Target, an HTH TetR-type domain-containing protein from Actinomycetes: MVKKTTGGRLTRHDWVHAGFAAVIDSGIEALAVEPLAARMGTTKGSFYWHFADRAELVTAVLDVWEQLATGAVVDELGQVADPRERLRMLLGVVFRDADEDRFEHAVHSAATHPQVVPALARVTASRVGFLTDLFLELGLPRARAHDRARIAYAAYLGHLQLRRLDPVGEPSPDAVRRYADELLAVLATP

Starting design, an 87-residue minibinder: MIFKSQLKRAIRLLKKFMKFVKKKGKDDLSDFSEDARIALRDFADALRKFEKSKDKKDRKKDEFDLRFALVSLISALEDFLYAADNR

This is the structural model for those sequences.
Amino acid sequence: MVKKTTGGRLTRHDWVHAGFAAVIDSGIEALAVEPLAARMGTTKGSFYWHFADRAELVTAVLDVWEQLATGAVVDELGQVADPRERLRMLLGVVFRDADEDRFEHAVHSAATHPQVVPALARVTASRVGFLTDLFLELGLPRARAHDRARIAYAAYLGHLQLRRLDPVGEPSPDAVRRYADELLAVLATP
Amino acid sequence: MIFKSQLKRAIRLLKKFMKFVKKKGKDDLSDFSEDARIALRDFADALRKFEKSKDKKDRKKDEFDLRFALVSLISALEDFLYAADNR
Repeated sequence: MVKKTTGGRLTRHDWVHAGFAAVIDSGIEALAVEPLAARMGTTKGSFYWHFADRAELVTAVLDVWEQLATGAVVDELGQVADPRERLRMLLGVVFRDADEDRFEHAVHSAATHPQVVPALARVTASRVGFLTDLFLELGLPRARAHDRARIAYAAYLGHLQLRRLDPVGEPSPDAVRRYADELLAVLATP
Repeated sequence: MIFKSQLKRAIRLLKKFMKFVKKKGKDDLSDFSEDARIALRDFADALRKFEKSKDKKDRKKDEFDLRFALVSLISALEDFLYAADNR
């Protein structure tokens, strides 16, 4: 968790940042007002200045996640003209960061939580849509492209579960590249 | 990794924000404008930390904090402009 060291008032974004870190550490249930206020060295009153309730904080954290983990990625990689290279770059990025994997796992583990369902549904649709477009550009007809996209996304979700069994820490760059290359070979088969 | 598309969006929004603030002066949108100014300062601080990072682990953390600060700046600017448009 990043502690603010400059003398300024806490903002809505400070709460969201602390919330994001808390989810990485302890899952979605970590988004509770009093523990989070204590973590930030402030009061419940400060929280309610920015948020009407806990649900609003949960939504705000998930909105930032949606933009960081999906919106920005789709926007940037969508600029890569070669669909095979775009897929290779995507696979190299998504397996890189243990903290991001923990956040992803926490959100997906809460897939029936009313506050999580709408954001998770949007993110899933966007990611499967991005992958479907990739497979269409690689030459698969639409129905097969969609099925392949769902298979690719299922493999990613399986990775999140398997990663929980691995030692804590960053995976080596070589291991990430090797796994991404293997997955690319499987997914890009005609 | 810092995304060019997000940076371009932030610059466009910041230009609109500066134009509004320059012409309006202090008004009833002061909380929104202060949030945007803080978000901009936080982004600048995160950028400075990232530029100074030497250890690969610190650099990765500082890059994530920079990406977070950029998204937060965009959000704060959009909130201000929405409030300004709906007065």

The site is mostly helical, spanning the target's Arg9 to Phe20, Val64 to Leu77, and Val93 to Glu100. The binder meets it with its N-terminal residues and its second and third helices. Every structure and change in binding described here is computed, not measured.

Problem: The binder's Met1 has no stable contact, and its Asp35 forms a salt bridge with target Arg9. What does M1H/D35E do?

Solution: Predicted affinity decreases. The pose shifts, both new side chains only graze the target, and binder Phe3 loses its packing. The lost bridge and packing may explain this, but neither change can be blamed alone.

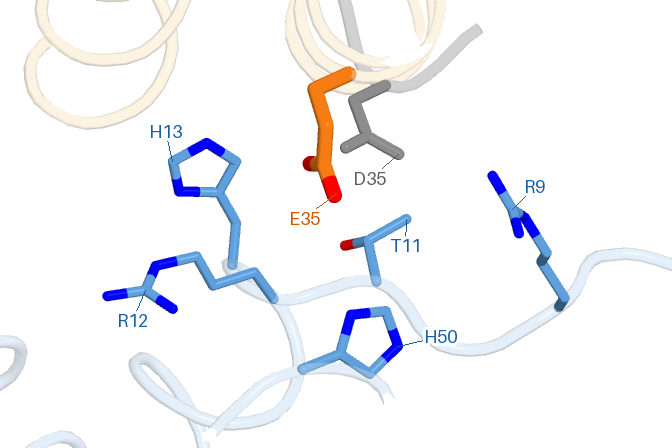
D35E, with the old side chain gray, the new one orange, and target Arg9, Thr11, Arg12, His13 and His50 blue. These views use one predicted model apiece and draw its polar contacts as dashes; the description keeps to bonds found in a majority of the models.

Problem: The binder's Arg9, in helix 1, brushes target Gln67. How does R9K compare?

Solution: It scores level with the working design. Lysine keeps the charge and makes no lasting contact, so that light touch probably matters little.

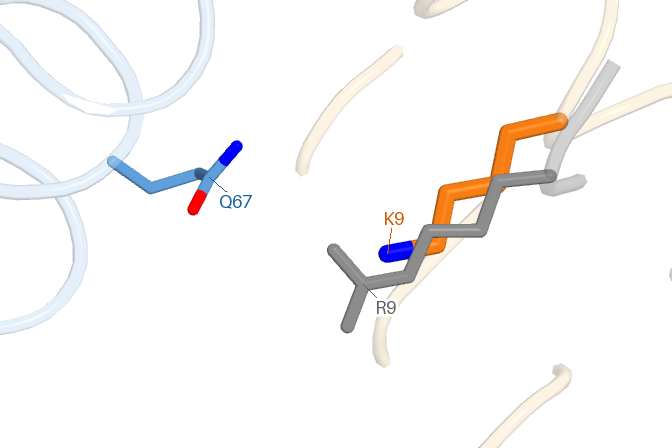
R9K beside target Gln67.

Problem: Binder Phe3 lies against target Ala72, Val73 and Glu76. What follows from F3H?

Solution: Computed binding goes down. Histidine keeps only target Ala72, and binder Ser5 loses its backbone hydrogen bond to target Glu76. Despite new contacts elsewhere, a smaller, more polar ring seems to suit this largely nonpolar patch less well.

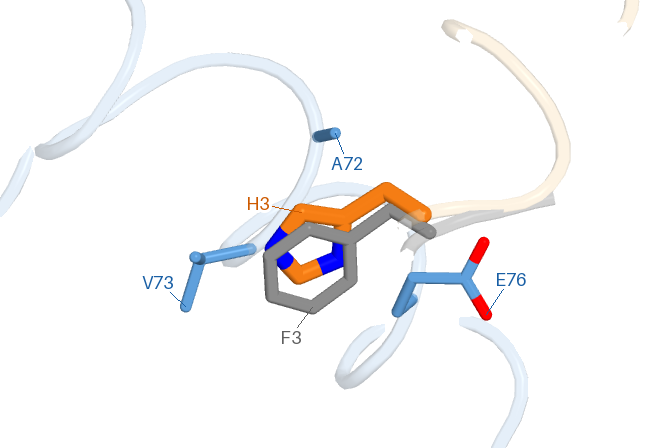
F3H with target Ala72, Val73 and Glu76.

Problem: Binder Asp45, in helix 2, makes no steady contact. Does reversing its charge with D45R matter?

Solution: Predicted affinity holds steady. The arginine just reaches target Thr6, apparently too lightly to count.

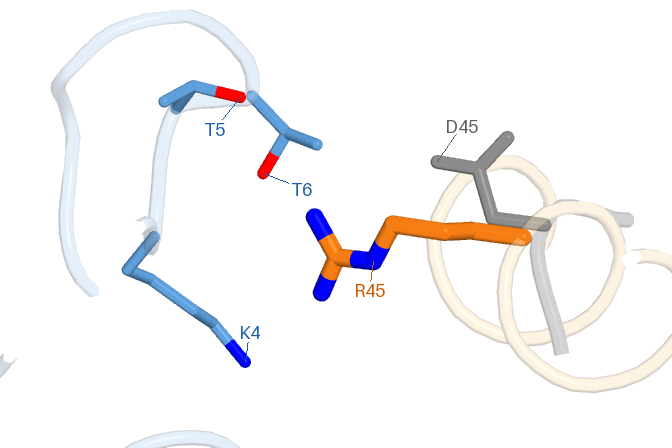
D45R near target Lys4, Thr5 and Thr6.

Problem: In helix 3, binder Phe64 rests on target Phe20, Leu68 and Glu100, and binder Asp65 on target Val2. How does F64A/D65E fare?

Solution: This variant scores below the working design. Ala64 loses the ring's contacts, while Glu65 hydrogen-bonds to target His17. Lost hydrophobic packing is the likely cost, though the changes are not tested separately.

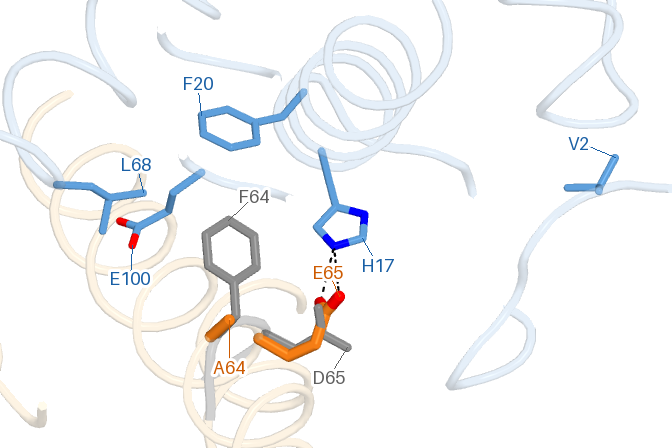
F64A/D65E with target Val2, His17, Phe20, Leu68 and Glu100.

Problem: Binder Asp42 forms a salt bridge with target Lys4 but also sits near target Asp14. What happens with D42A?

Solution: Predicted affinity increases, and D42A enters the working design. The pose shifts, with Ala42 and binder Phe68 both settling on target His13. Relief from repulsion between the aspartates plausibly outweighs losing two salt bridges, this one and binder Asp35's to target Arg9.

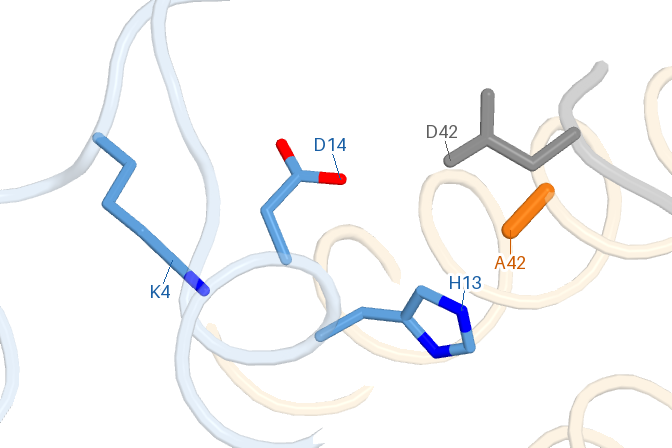
D42A with target Lys4, His13 and Asp14.

Problem: Binder Val71 sits against target Gln67 and Leu68. What is the effect of V71Y?

Solution: Computed binding goes down. Tyrosine also reaches target Val64, but the pose moves and the binder's Ala42, Phe64 and Phe68 each lose a contact. The ring may be too bulky to fit without unseating its neighbours.

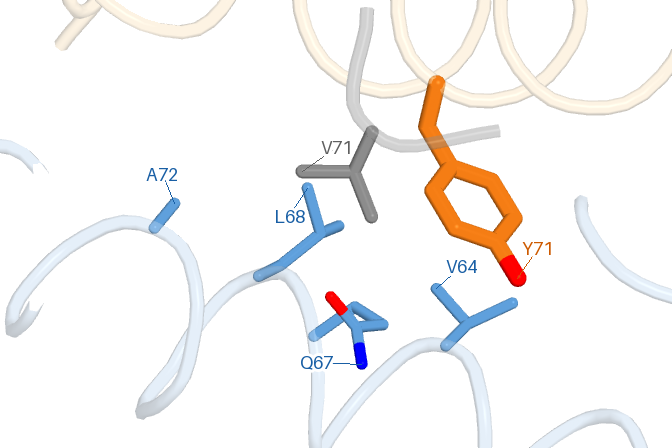
V71Y with target Val64, Gln67, Leu68 and Ala72.

Problem: Binder Ser72 only skims target His13 and Val64. What does S72Y do?

Solution: It scores above the working design and is kept. Tyrosine lies against target His13 and Val16, probably covering surface that serine is too short to reach.

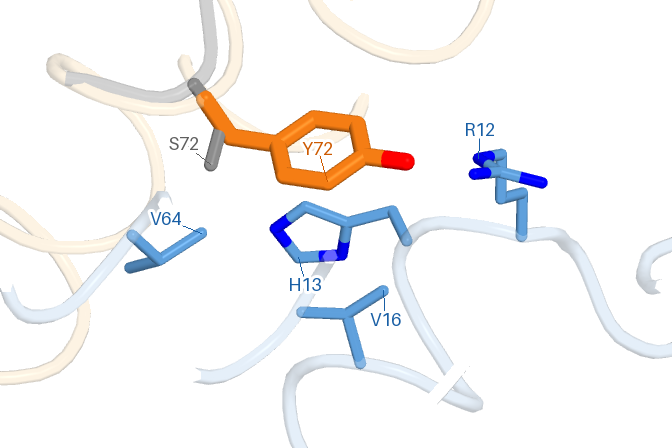
S72Y with target Arg12, His13, Val16 and Val64.

Problem: Binder Phe68 nestles among target His13, Val16, His17, Phe20 and Val64. How does F68E compare?

Solution: Predicted affinity decreases sharply. No reliable pose emerges, so there are no new contacts to read. Burying a charge among these rings and nonpolar side chains is likely to be costly.

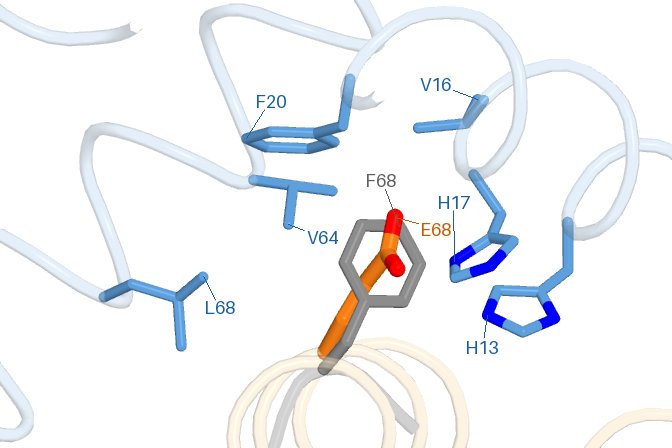
F68E with target His13, Val16, His17, Phe20, Val64 and Leu68.

Problem: F68L puts a nonpolar side chain into the same pocket in place of the binder's ring. What is the result?

Solution: This variant scores far below the working design. Leucine keeps target His17, Phe20 and Val64 but misses His13 and Val16, and binder Ala42 also leaves His13. Hydrophobicity alone seems insufficient without phenylalanine's size and flat shape.

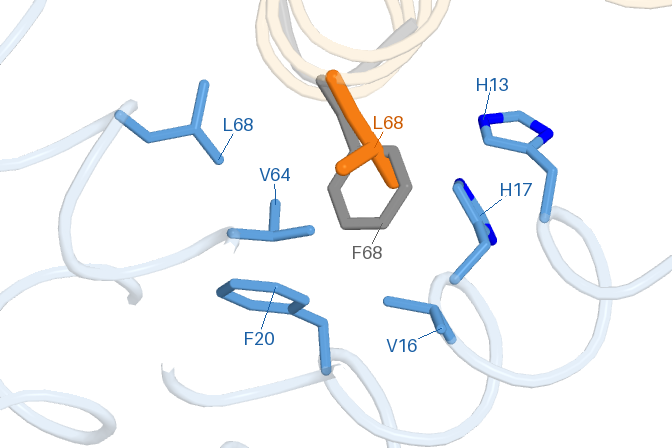
F68L with target His13, Val16, His17, Phe20, Val64 and Leu68.

Problem: Binder Glu63, in helix 3, has no lasting contact with the target. What comes of E63S?

Solution: Computed binding stays about the same. Serine makes no contact either, and the packing lost at target Glu76 and Glu100 has little apparent effect.

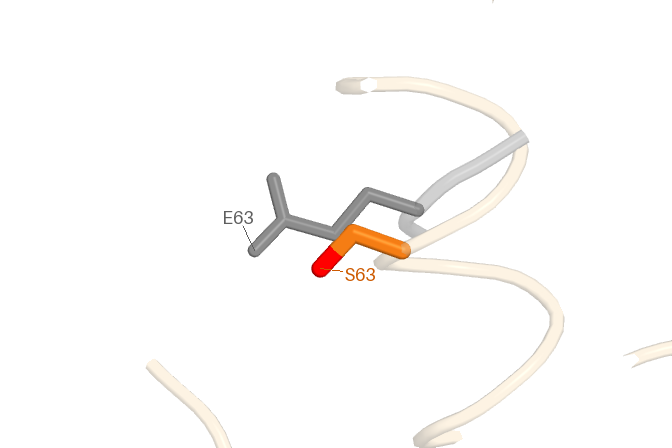
E63S, with no target residue close enough to draw.

Problem: Binder Glu34, in helix 2, also lacks a stable partner on the target. Does E34Q alter the prediction?

Solution: The two designs score alike. Glutamine stays clear of the target too, although a salt bridge appears between binder Lys60 and target Asp97.

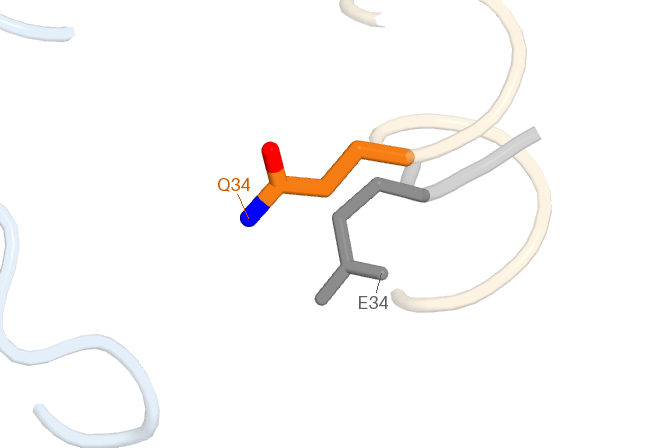
E34Q, with no target residue in range.

Problem: V71N replaces the binder valine that rests on target Gln67 and Leu68 with a polar residue of similar size. How does it fare?

Solution: Computed binding goes down steeply. Asparagine touches the same residues, but binder Phe64 loses target Leu68 and Glu100. An amide is probably poorly satisfied against leucine; together with V71Y, this suggests a place for something compact and nonpolar.

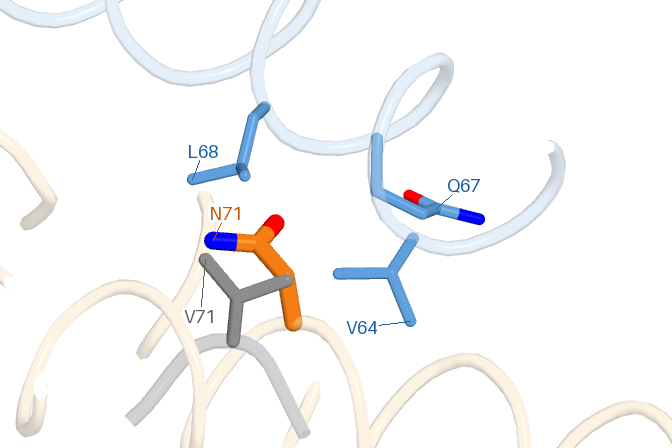
V71N with target Val64, Gln67 and Leu68.

Problem: Binder Ile38 touches target Thr11, and binder Asp65 now hydrogen-bonds to target His17. What does I38D/D65N do?

Solution: Predicted affinity increases, and both changes are carried forward. The new residues keep those contacts, while target Arg12 gains packing from binder Asp35 and a hydrogen bond from binder Tyr72. Asp38 may suit the arginine-rich surroundings, but the gain cannot be assigned to either change.

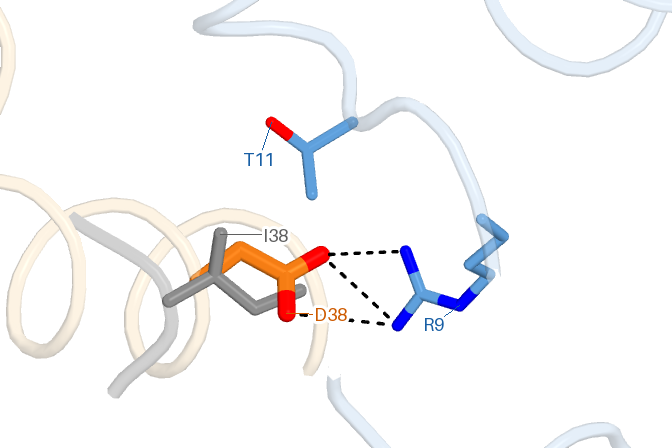
I38D with target Arg9 and Thr11.

Problem: Binder Glu78, farther along helix 3, has no steady target contact. What about E78R?

Solution: Computed binding is essentially unchanged. Arginine finds no partner either, which probably explains why the charge reversal goes unnoticed.

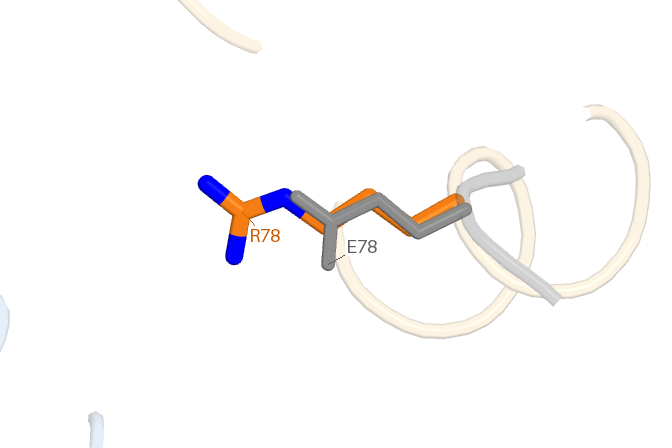
E78R, with no target residue near enough to show.

Problem: Binder Met1 now lies against target Glu76 and Val93. What happens with M1S?

Solution: The variant scores on a par with the working design, which keeps methionine. Serine merely brushes target Glu76, suggesting that packing at this chain end adds little.

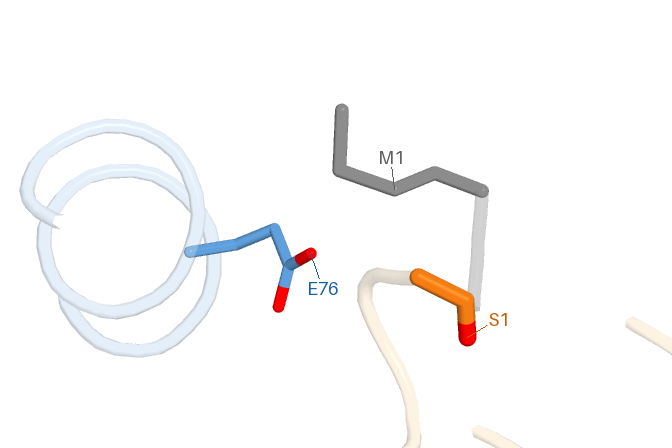
M1S beside target Glu76, with the old binder laid onto the new pose.

Problem: F68H offers a different ring to the pocket that binder Phe68 occupies among target His13, Val16, His17, Phe20 and Val64. How does it compare?

Solution: Predicted affinity decreases greatly, and no trustworthy pose is found. Histidine is presumably too small and polar. Like glutamate and leucine, it lacks a large nonpolar face.

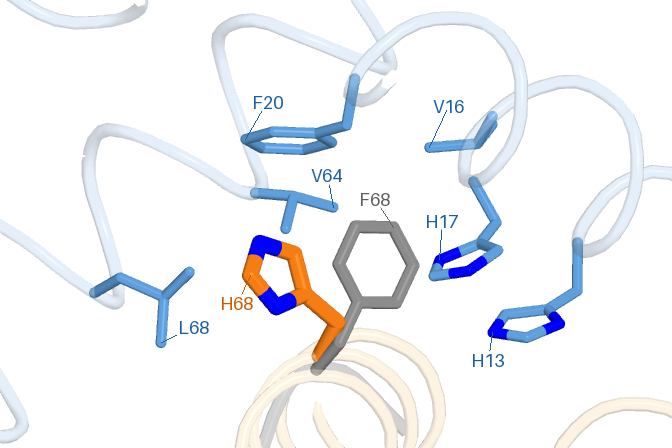
F68H with target His13, Val16, His17, Phe20, Val64 and Leu68.

The best design carries I38D/D42A/D65N/S72Y. It scores far above the start, and its interface is predicted with confidence.

Final design: MIFKSQLKRAIRLLKKFMKFVKKKGKDDLSDFSEDARDALRAFADALRKFEKSKDKKDRKKDEFNLRFALVYLISALEDFLYAADNR

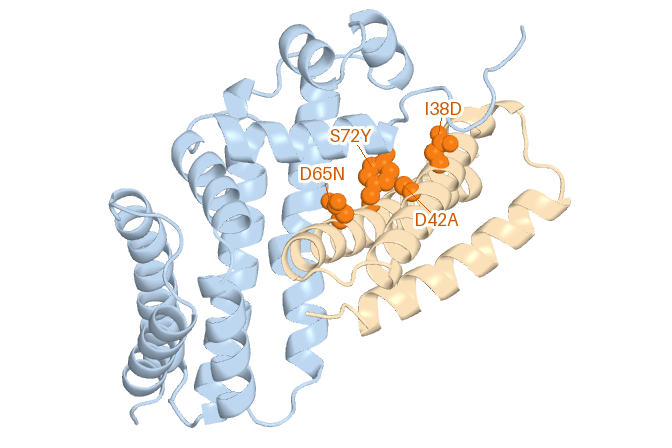
The final complex, with the target pale blue, the binder pale orange, and side chains that differ from the start as orange spheres.

The predictions favor a binder that covers this target's nonpolar surface with closely fitted side chains on helix 3. Binder position 68 wants phenylalanine, facing target His13, Val16, His17, Phe20 and Val64. Position 71 wants a compact hydrophobe such as valine against target Leu68, while position 72 has room for tyrosine, which reaches target Arg12, His13 and Val16. Phenylalanine is also preferred at binder position 3, by target Ala72, and probably at 64, by target Phe20 and Leu68.

Around this core, the predictions favor small, uncharged alanine at binder position 42, and Asp38 and Asn65 as a pair. In the final model, the binder's Lys60 and Arg67 form salt bridges with target Asp97 and Glu100, and its Lys4, Ser5 and Gln6 hydrogen-bond to target Glu76 or Asp75, though none of these binder residues is varied. The things to avoid are an acid close to target Asp14, a smaller or polar residue at binder position 68, and a bulky or polar one at 71.